# Interface substitutions in a minibinder against a pyrroline-5-carboxylate reductase dimerisation domain protein

The starting design is a 69-residue minibinder that lays its third strand alongside a target strand and rests its second helix on an adjacent hydrophobic surface. The target is a pyrroline-5-carboxylate reductase dimerisation domain-containing protein from a Microbacteriaceae bacterium. All structures and binding effects described here come from computation, not measurement.

Target sequence: MPNTPSGVGKGVTGMSIGTTVSPDQSREVETLFGTVGEVLVIAEEQINALSSLSGSGPAYVYFFMEKFLEVAGELGFSPDQAEVMIRGTFVGALALLEQSGQAPHELREAVTSPQGTTEAALNVYAAADLPSIIRQASAAAIARAQELAGD

Starting design: MDKELKKYLKREEKSDGSISQYFKFEDLSIFTSVNFPDDIEEAVKKIYNLLKKALKIMKESEEEEEEDS

Predicted starting complex, target first:
Amino acid sequence: MPNTPSGVGKGVTGMSIGTTVSPDQSREVETLFGTVGEVLVIAEEQINALSSLSGSGPAYVYFFMEKFLEVAGELGFSPDQAEVMIRGTFVGALALLEQSGQAPHELREAVTSPQGTTEAALNVYAAADLPSIIRQASAAAIARAQELAGD
Amino acid sequence: MDKELKKYLKREEKSDGSISQYFKFEDLSIFTSVNFPDDIEEAVKKIYNLLKKALKIMKESEEEEEEDS
């Protein structure tokens, strides 16, 4: 049962727990941060990786939506129409992901007819090697986090 | 903000719609990221209070010699 729904948005916490932290201390601290969102116990060297995905991730989402809005404009839709289209698509897709419990690849395949228009578009992303671009963006965020920490 | 807590905040990034913090005390490291809470100032206050409680939990295991009364 959720215990703290208001006043604080959903957060993600990563914790690295070393040998000087007792099991009782660890459990109490994890419980504390569980009240503001999901808690992951991870290695110290993974803190910046978590930051690059969960910390920066919302900006990546808004950036993709912004570019889709730009394309909608290029295709002749008004700003109001583009907002309805893009917001509805992103929010709706995420709602279905959460509601169904299915993996993203399963949902992607379910809405992609063979030799259809969706498949044609997805092939463009594949040819551009989108995974490499995502990987490089995370690496840049990690490198910047290391610079800020003085490493 | 609590001066004692500041000693252990290694990194803080804050904007109008988000806050992320990296806290480290001895072998305990905590990174927390919150985006677009209903009220950013309340979110900041809550996270600082949670960090203060965590710090107290860590320091009480050292059998505090100090009195607060």

Binder S29, F31 and S33 in strand 3 pair through their backbones with target S16, G14 and V12. In helix 2, binder L50 sits against target L32, F33 and V36, while binder I57, M58 and S61 gather around target Q25. Binder Y22, K24 and S29 form a polar cluster with target E44. Below, all substitutions and all residues not assigned to the target belong to the binder.

## S18Q + T32V + V34L + P37F

In this model, S18Q + T32V + V34L + P37F appears to leave the binder better at binding the target. V32 trades a hydrogen bond to target T13 for contact with target F33, and the longer L34 reaches target V36. Q18, in strand 2, hydrogen-bonds to the backbone of target G55. Loop position 37 gives up target V8, and S33 loses its backbone pairing.

Added hydrophobic burial along strand 3 plausibly outweighs the losses, though no substitution is isolated. This mutant becomes the current lead.

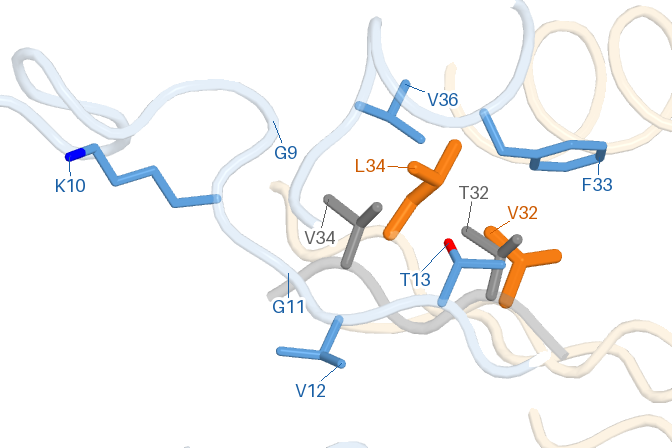
T32V and V34L near target T13, F33 and V36, with old side chains gray, new ones orange and target residues blue. The close-ups each come from a single predicted structure, whose polar contacts are dashed; the discussion ignores those that don't recur across predictions.

## E26D + I30V + F37Y

Against the current lead, E26D + I30V + F37Y likely ties on binding. The smaller V30 still meets target M15 and F33, D26 stays peripheral, and Y37 settles against target S6 and G7. These conservative changes seem to preserve the main packing, and the lead is unchanged.

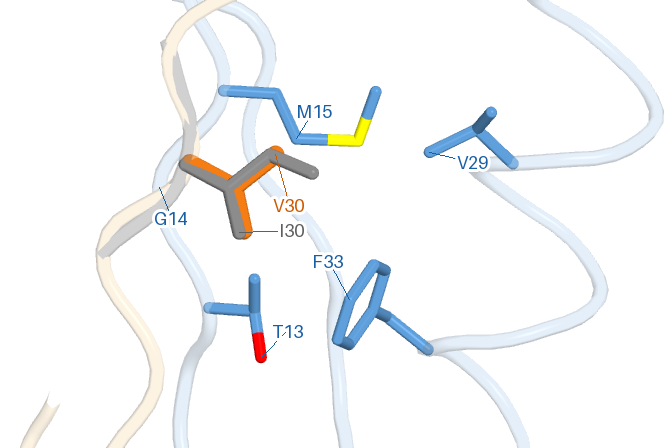
I30V beside target M15, V29 and F33.

## R11S + F31Y + F37E + S61G

With R11S + F31Y + F37E + S61G included, the binder is predicted to track the current lead closely. S11, in strand 1, loses the hydrogen bond to target N48, and G61 retains little contact with target Q25. Meanwhile Y31 adds target I47 and E37 meets target G7. Gains and losses may cancel, and none of the substitutions is kept.

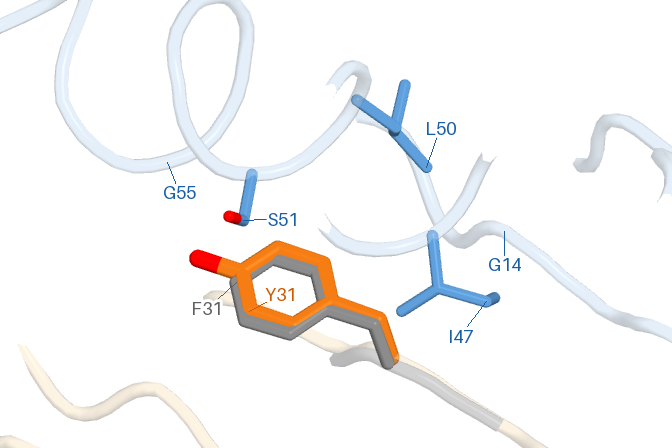
F31Y among target I47, L50, S51 and G55.

## E13F + L50F + M58A

When E13F + L50F + M58A is modeled, the complex is strongly destabilized. F13, in strand 1, loses target L148. In helix 2, F50 no longer reaches target V36, and A58 gives up methionine's hold on target V21 and Q25. Poorer seating of the helix is a reasonable inference, and the lead stands.

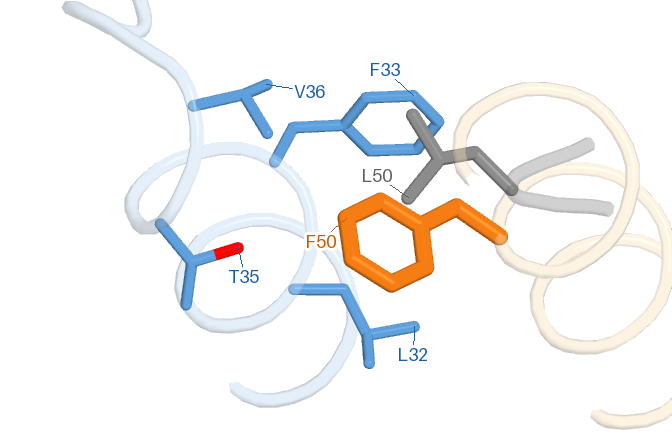
L50F against target L32, F33 and V36.

## E26Y + F31R + L51W + A54L

In this model, E26Y + F31R + L51W + A54L appears to weaken binding. R31 hydrogen-bonds to target S51 but loses target L50 and G55, bringing a charge into a largely nonpolar site. W51 keeps target F33, L54 adds target V29, and Y26 makes no lasting contact. Strand 1 also slips from target A145 and L148, so several causes are possible. The mutant is set aside.

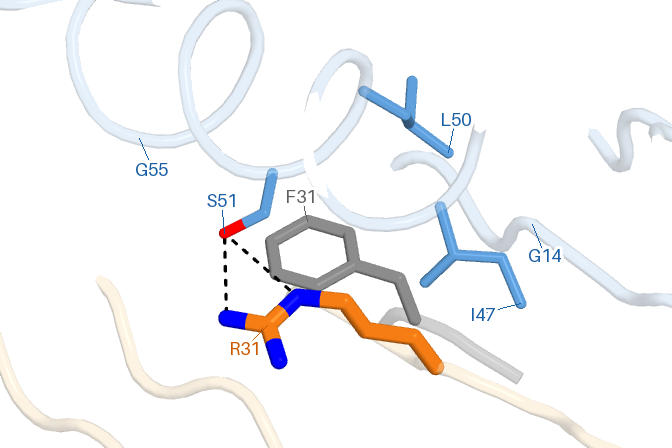
F31R among target I47, L50, S51 and G55.

## K46F + A54E + E62R

Against the current lead, K46F + A54E + E62R likely loses heavily on binding. All three lie in helix 2. F46 gains target T4, P5 and V36, R62 stays free, and position 54 shifts from target F33 to target V29. A carboxylate on this hydrophobic face may cost more than F46 recovers.

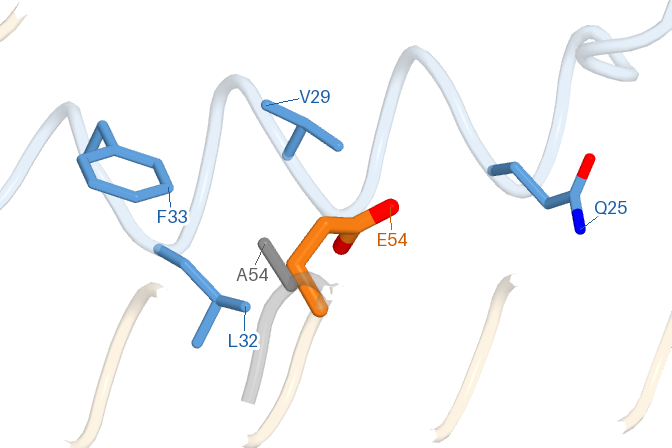
A54E facing target V29, L32 and F33.

## E13S + K24M + D38P + L50F

With E13S + K24M + D38P + L50F included, the binder is expected to fall far short of the current lead. M24 cannot form lysine's salt bridge to target E44, and S13 loses target L148. F50 keeps leucine's partners, while loop position 38 remains off the interface. The missing charge pair may contribute, but its effect cannot be separated from the rest.

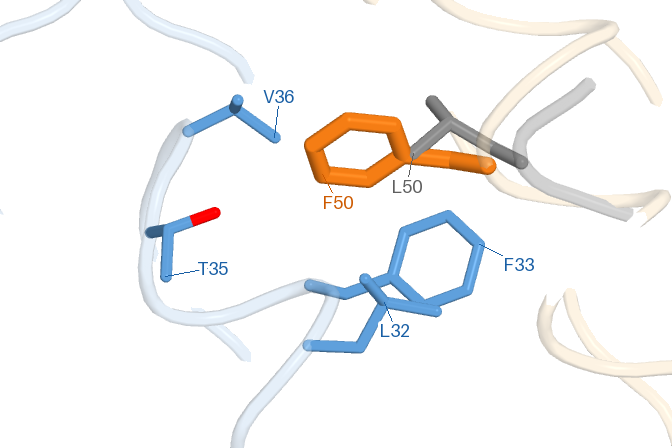
L50F beside target L32, F33, T35 and V36.

## D27W + L50I + A54I + S61E

Modeling D27W + L50I + A54I + S61E gives a much less stable complex. In the loop before strand 3, W27 exchanges hydrogen bonds to target T20 for contact with target V21. E61 loses target Q25, I50 keeps the same neighbors, and I54 adds target V29. The β-branched isoleucines may alter how helix 2 sits, since I57 also loses target V29.

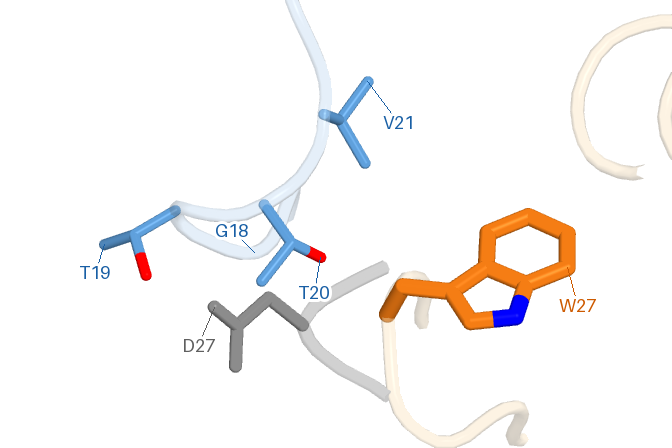
D27W near target G18, T20 and V21.

## D27G + F37L + K46L

In this model, D27G + F37L + K46L appears to improve binding. G27 gives up aspartate's contacts with target T20 but keeps its backbone bond to target G18, and the E26 backbone now bonds to target T20. L37 gains a backbone hydrogen bond with target G7, L46 rests on target P5, and F36 picks up target V8.

Glycine may ease the turn, while the leucines may help secure the target's N-terminal loop. This mutant becomes the current lead.

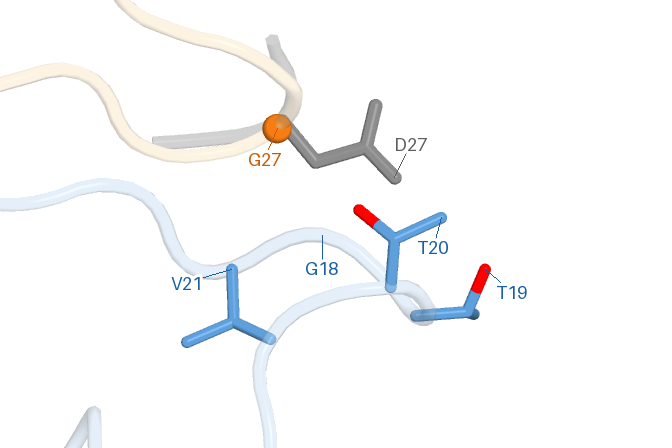
D27G beside target G18, T19 and T20.

## Y22F + L50F + S61M

Against the new lead, Y22F + L50F + S61M likely loses on binding by a wide margin. F22 still touches target I47 but lacks the hydroxyl that bonds to target E44. M61 spreads over target D24, Q25 and E28, and F50 retains leucine's partners. The contacts alone hardly explain so large a loss, although the recurrence of L50F suggests a poor fit.

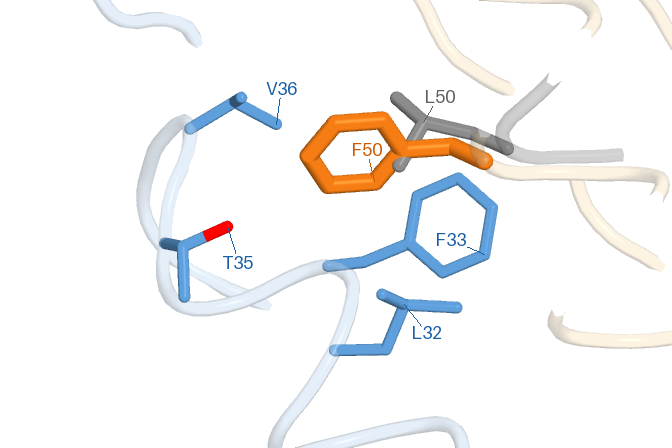
L50F on the surface formed by target L32, F33 and V36.

## R11S + N35L + M58Q + E65A

With R11S + N35L + M58Q + E65A included, the binder is predicted to underperform the current lead. S11 loses hydrogen bonds to target N48 and S51, and the polar Q58 releases target V21 and Q25. L35 preserves asparagine's contacts, and A65 meets target T20. Because R11S appeared earlier in a neutral mutant, M58Q is the likelier cause.

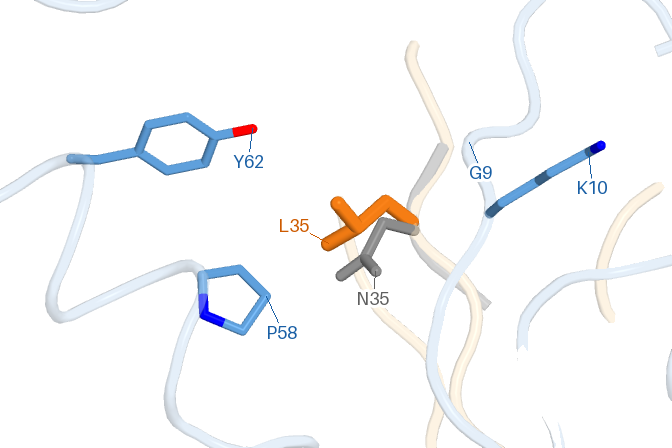
N35L near target G9 and P58.

## R11M + N35F + L50F

When R11M + N35F + L50F is modeled, the complex is greatly destabilized. M11 holds none of arginine's polar or nonpolar contacts. F35 stays on target P58, but its backbone bond moves from target G9 to target K10. F50 has unchanged neighbors. A looser strand 1, shifted pairing and the ring at position 50 could each contribute.

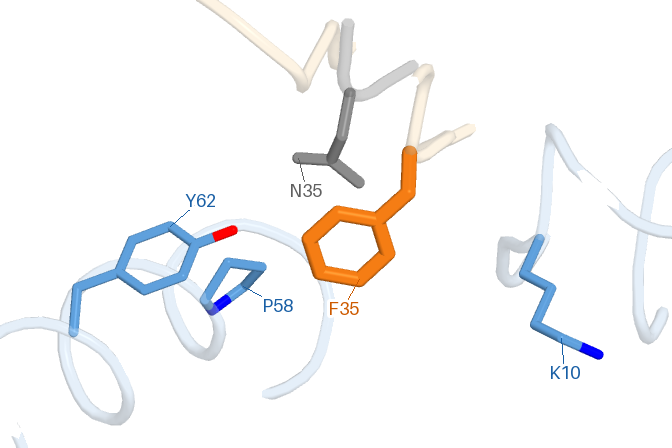
N35F near target K10, P58 and Y62.

## R11L + E26F + L28K + F31L

In this model, R11L + E26F + L28K + F31L appears to leave the binder far worse at binding. No reliable bound arrangement emerges, so the new contacts are unknown. In the lead, L28 lies against target M15 and V29, where lysine would probably be unfavorable. The mutant also removes the polar head of R11 and the ring of F31, and puts an aromatic group in the loop at 26.

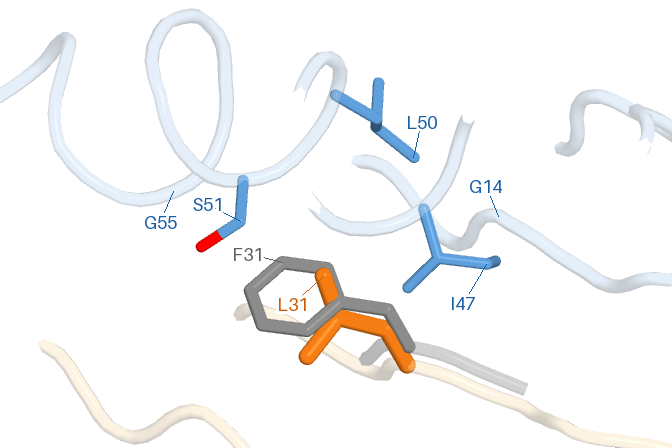
F31L with target I47, L50, S51 and G55.

## S29T + F31Y + N35L

Against the current lead, S29T + F31Y + N35L likely binds about equally well. All three strand 3 positions keep their backbone pairing. T29 retains the hydrogen bond to target E44, Y31 adds target I47, and L35 stays on target P58, although Y22 loses its bond to target E44. The strand seems to tolerate these side chains, but they are not carried forward.

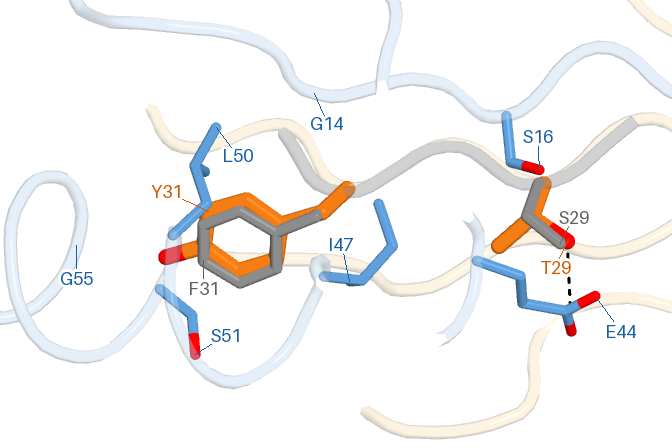
F31Y and S29T near target G14, S16, E44 and I47.

## E26P + S29T + F31Y

With E26P + S29T + F31Y included, the binder is expected to bind less well than the current lead. T29 and Y31 behave much as before, but P26 loses the backbone hydrogen bond to target T20. This mutant differs from the preceding one only in carrying E26P and retaining N35, which points to proline restricting the loop.

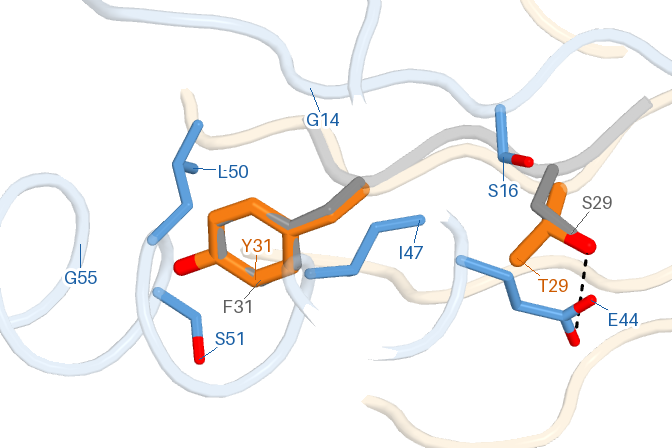
F31Y and S29T facing target E44, I47, L50 and S51.

## E13S + F36Y + L51A

Modeling E13S + F36Y + L51A sharply destabilizes the complex. A51 only grazes target F33, which leucine covered, and S13 again loses target L148. Y36 keeps the loop contact with target V8. A gap between helix 2 and target F33 is one plausible cause.

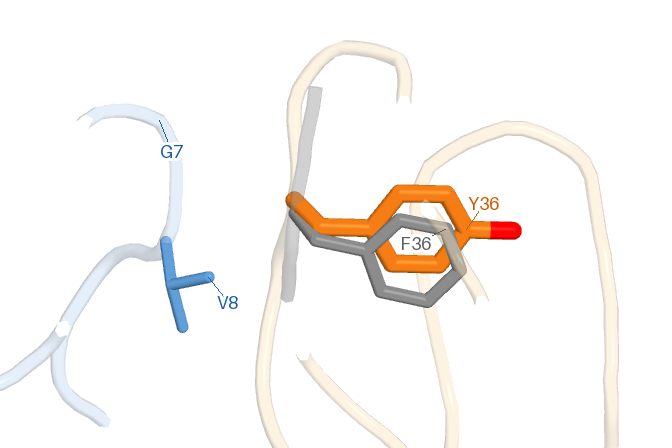
F36Y beside target G7 and V8.

## L50W + K53M + M58Q

In this model, L50W + K53M + M58Q appears to weaken binding greatly. W50 still faces target L32, F33 and V36, and M53 stays on target L32, but Q58 again lets go of target V21 and Q25. The loss exceeds that of the earlier M58Q mutant, consistent with an added cost of replacing L50.

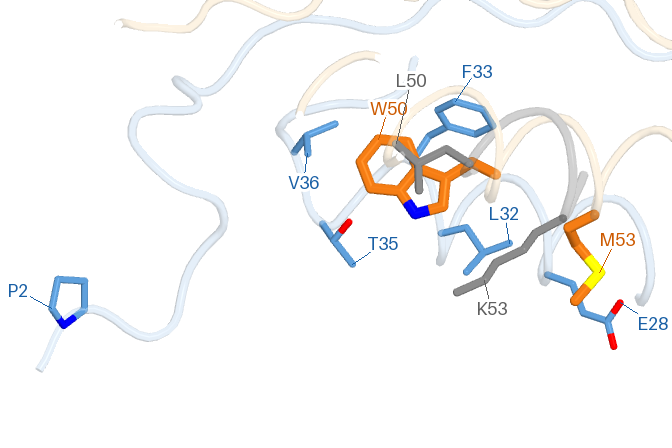
L50W and K53M against target E28, L32, F33 and V36.

## R11F + L28M + S29K

Against the current lead, R11F + L28M + S29K likely loses substantially on binding. F11 lies against target A145, L148 and A149 but cannot hydrogen-bond to target N48 or S51. M28 exchanges target M15 for target I17. K29 touches target E44 without forming a salt bridge, and the hydrogen bonds from positions 22 and 29 disappear. The new packing apparently fails to replace these polar contacts, and the lead stands.

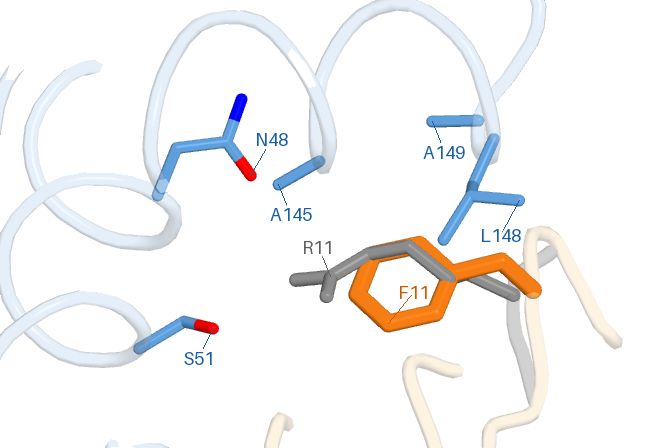
R11F among target N48, S51, A145, L148 and A149.

## S18Q + T32V + V34L + D27G + P37L + K46L

The best design combines S18Q + T32V + V34L with D27G + P37L + K46L, position 37 having passed through phenylalanine. It is predicted to bind far better than the starting design, and its interface is modeled with confidence.

Final design: MDKELKKYLKREEKSDGQISQYFKFEGLSIFVSLNFLDDIEEAVKLIYNLLKKALKIMKESEEEEEEDS

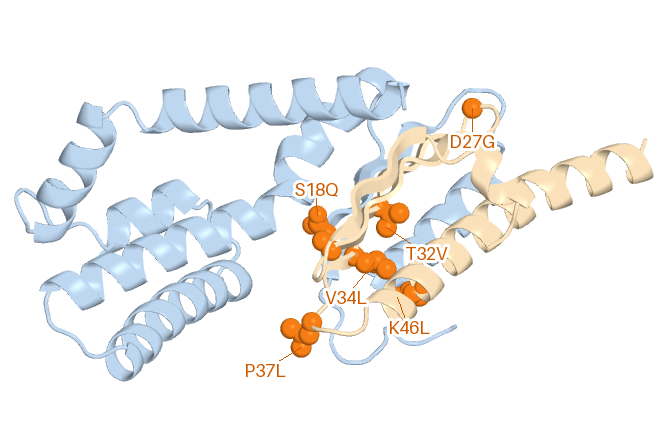
The whole final complex, with the target pale blue, the binder pale orange and side chains that differ from the start as orange spheres.

The predictions favor a binder whose strand 3 and flanking loops pair with the target backbone at points from target G7 to G18. The strand carries hydrophobic L28, I30, V32 and L34 toward target M15, V29, F33 and V36, with phenylalanine or tyrosine at 31. Glycine at 27 and leucines at 37 and 46 are favored as a group.

On helix 2, the predictions favor leucine at 50 and 51, alanine at 54 and methionine at 58. Every mutant replacing binder L50, whether with phenylalanine, isoleucine or tryptophan, fares far worse. This suggests that shape matters there beyond hydrophobicity, although the position is never changed alone.

The favored polar arrangement keeps Y22, K24 and a small hydroxyl side chain at 29 around target E44. R11 near target N48 and E13 against target L148 also seem worth retaining, though serine at 11 is tolerated in one combination. The predictions disfavor mutants with charges at 28, 31 or 54, shortened side chains at 51 or 58, or proline at 26.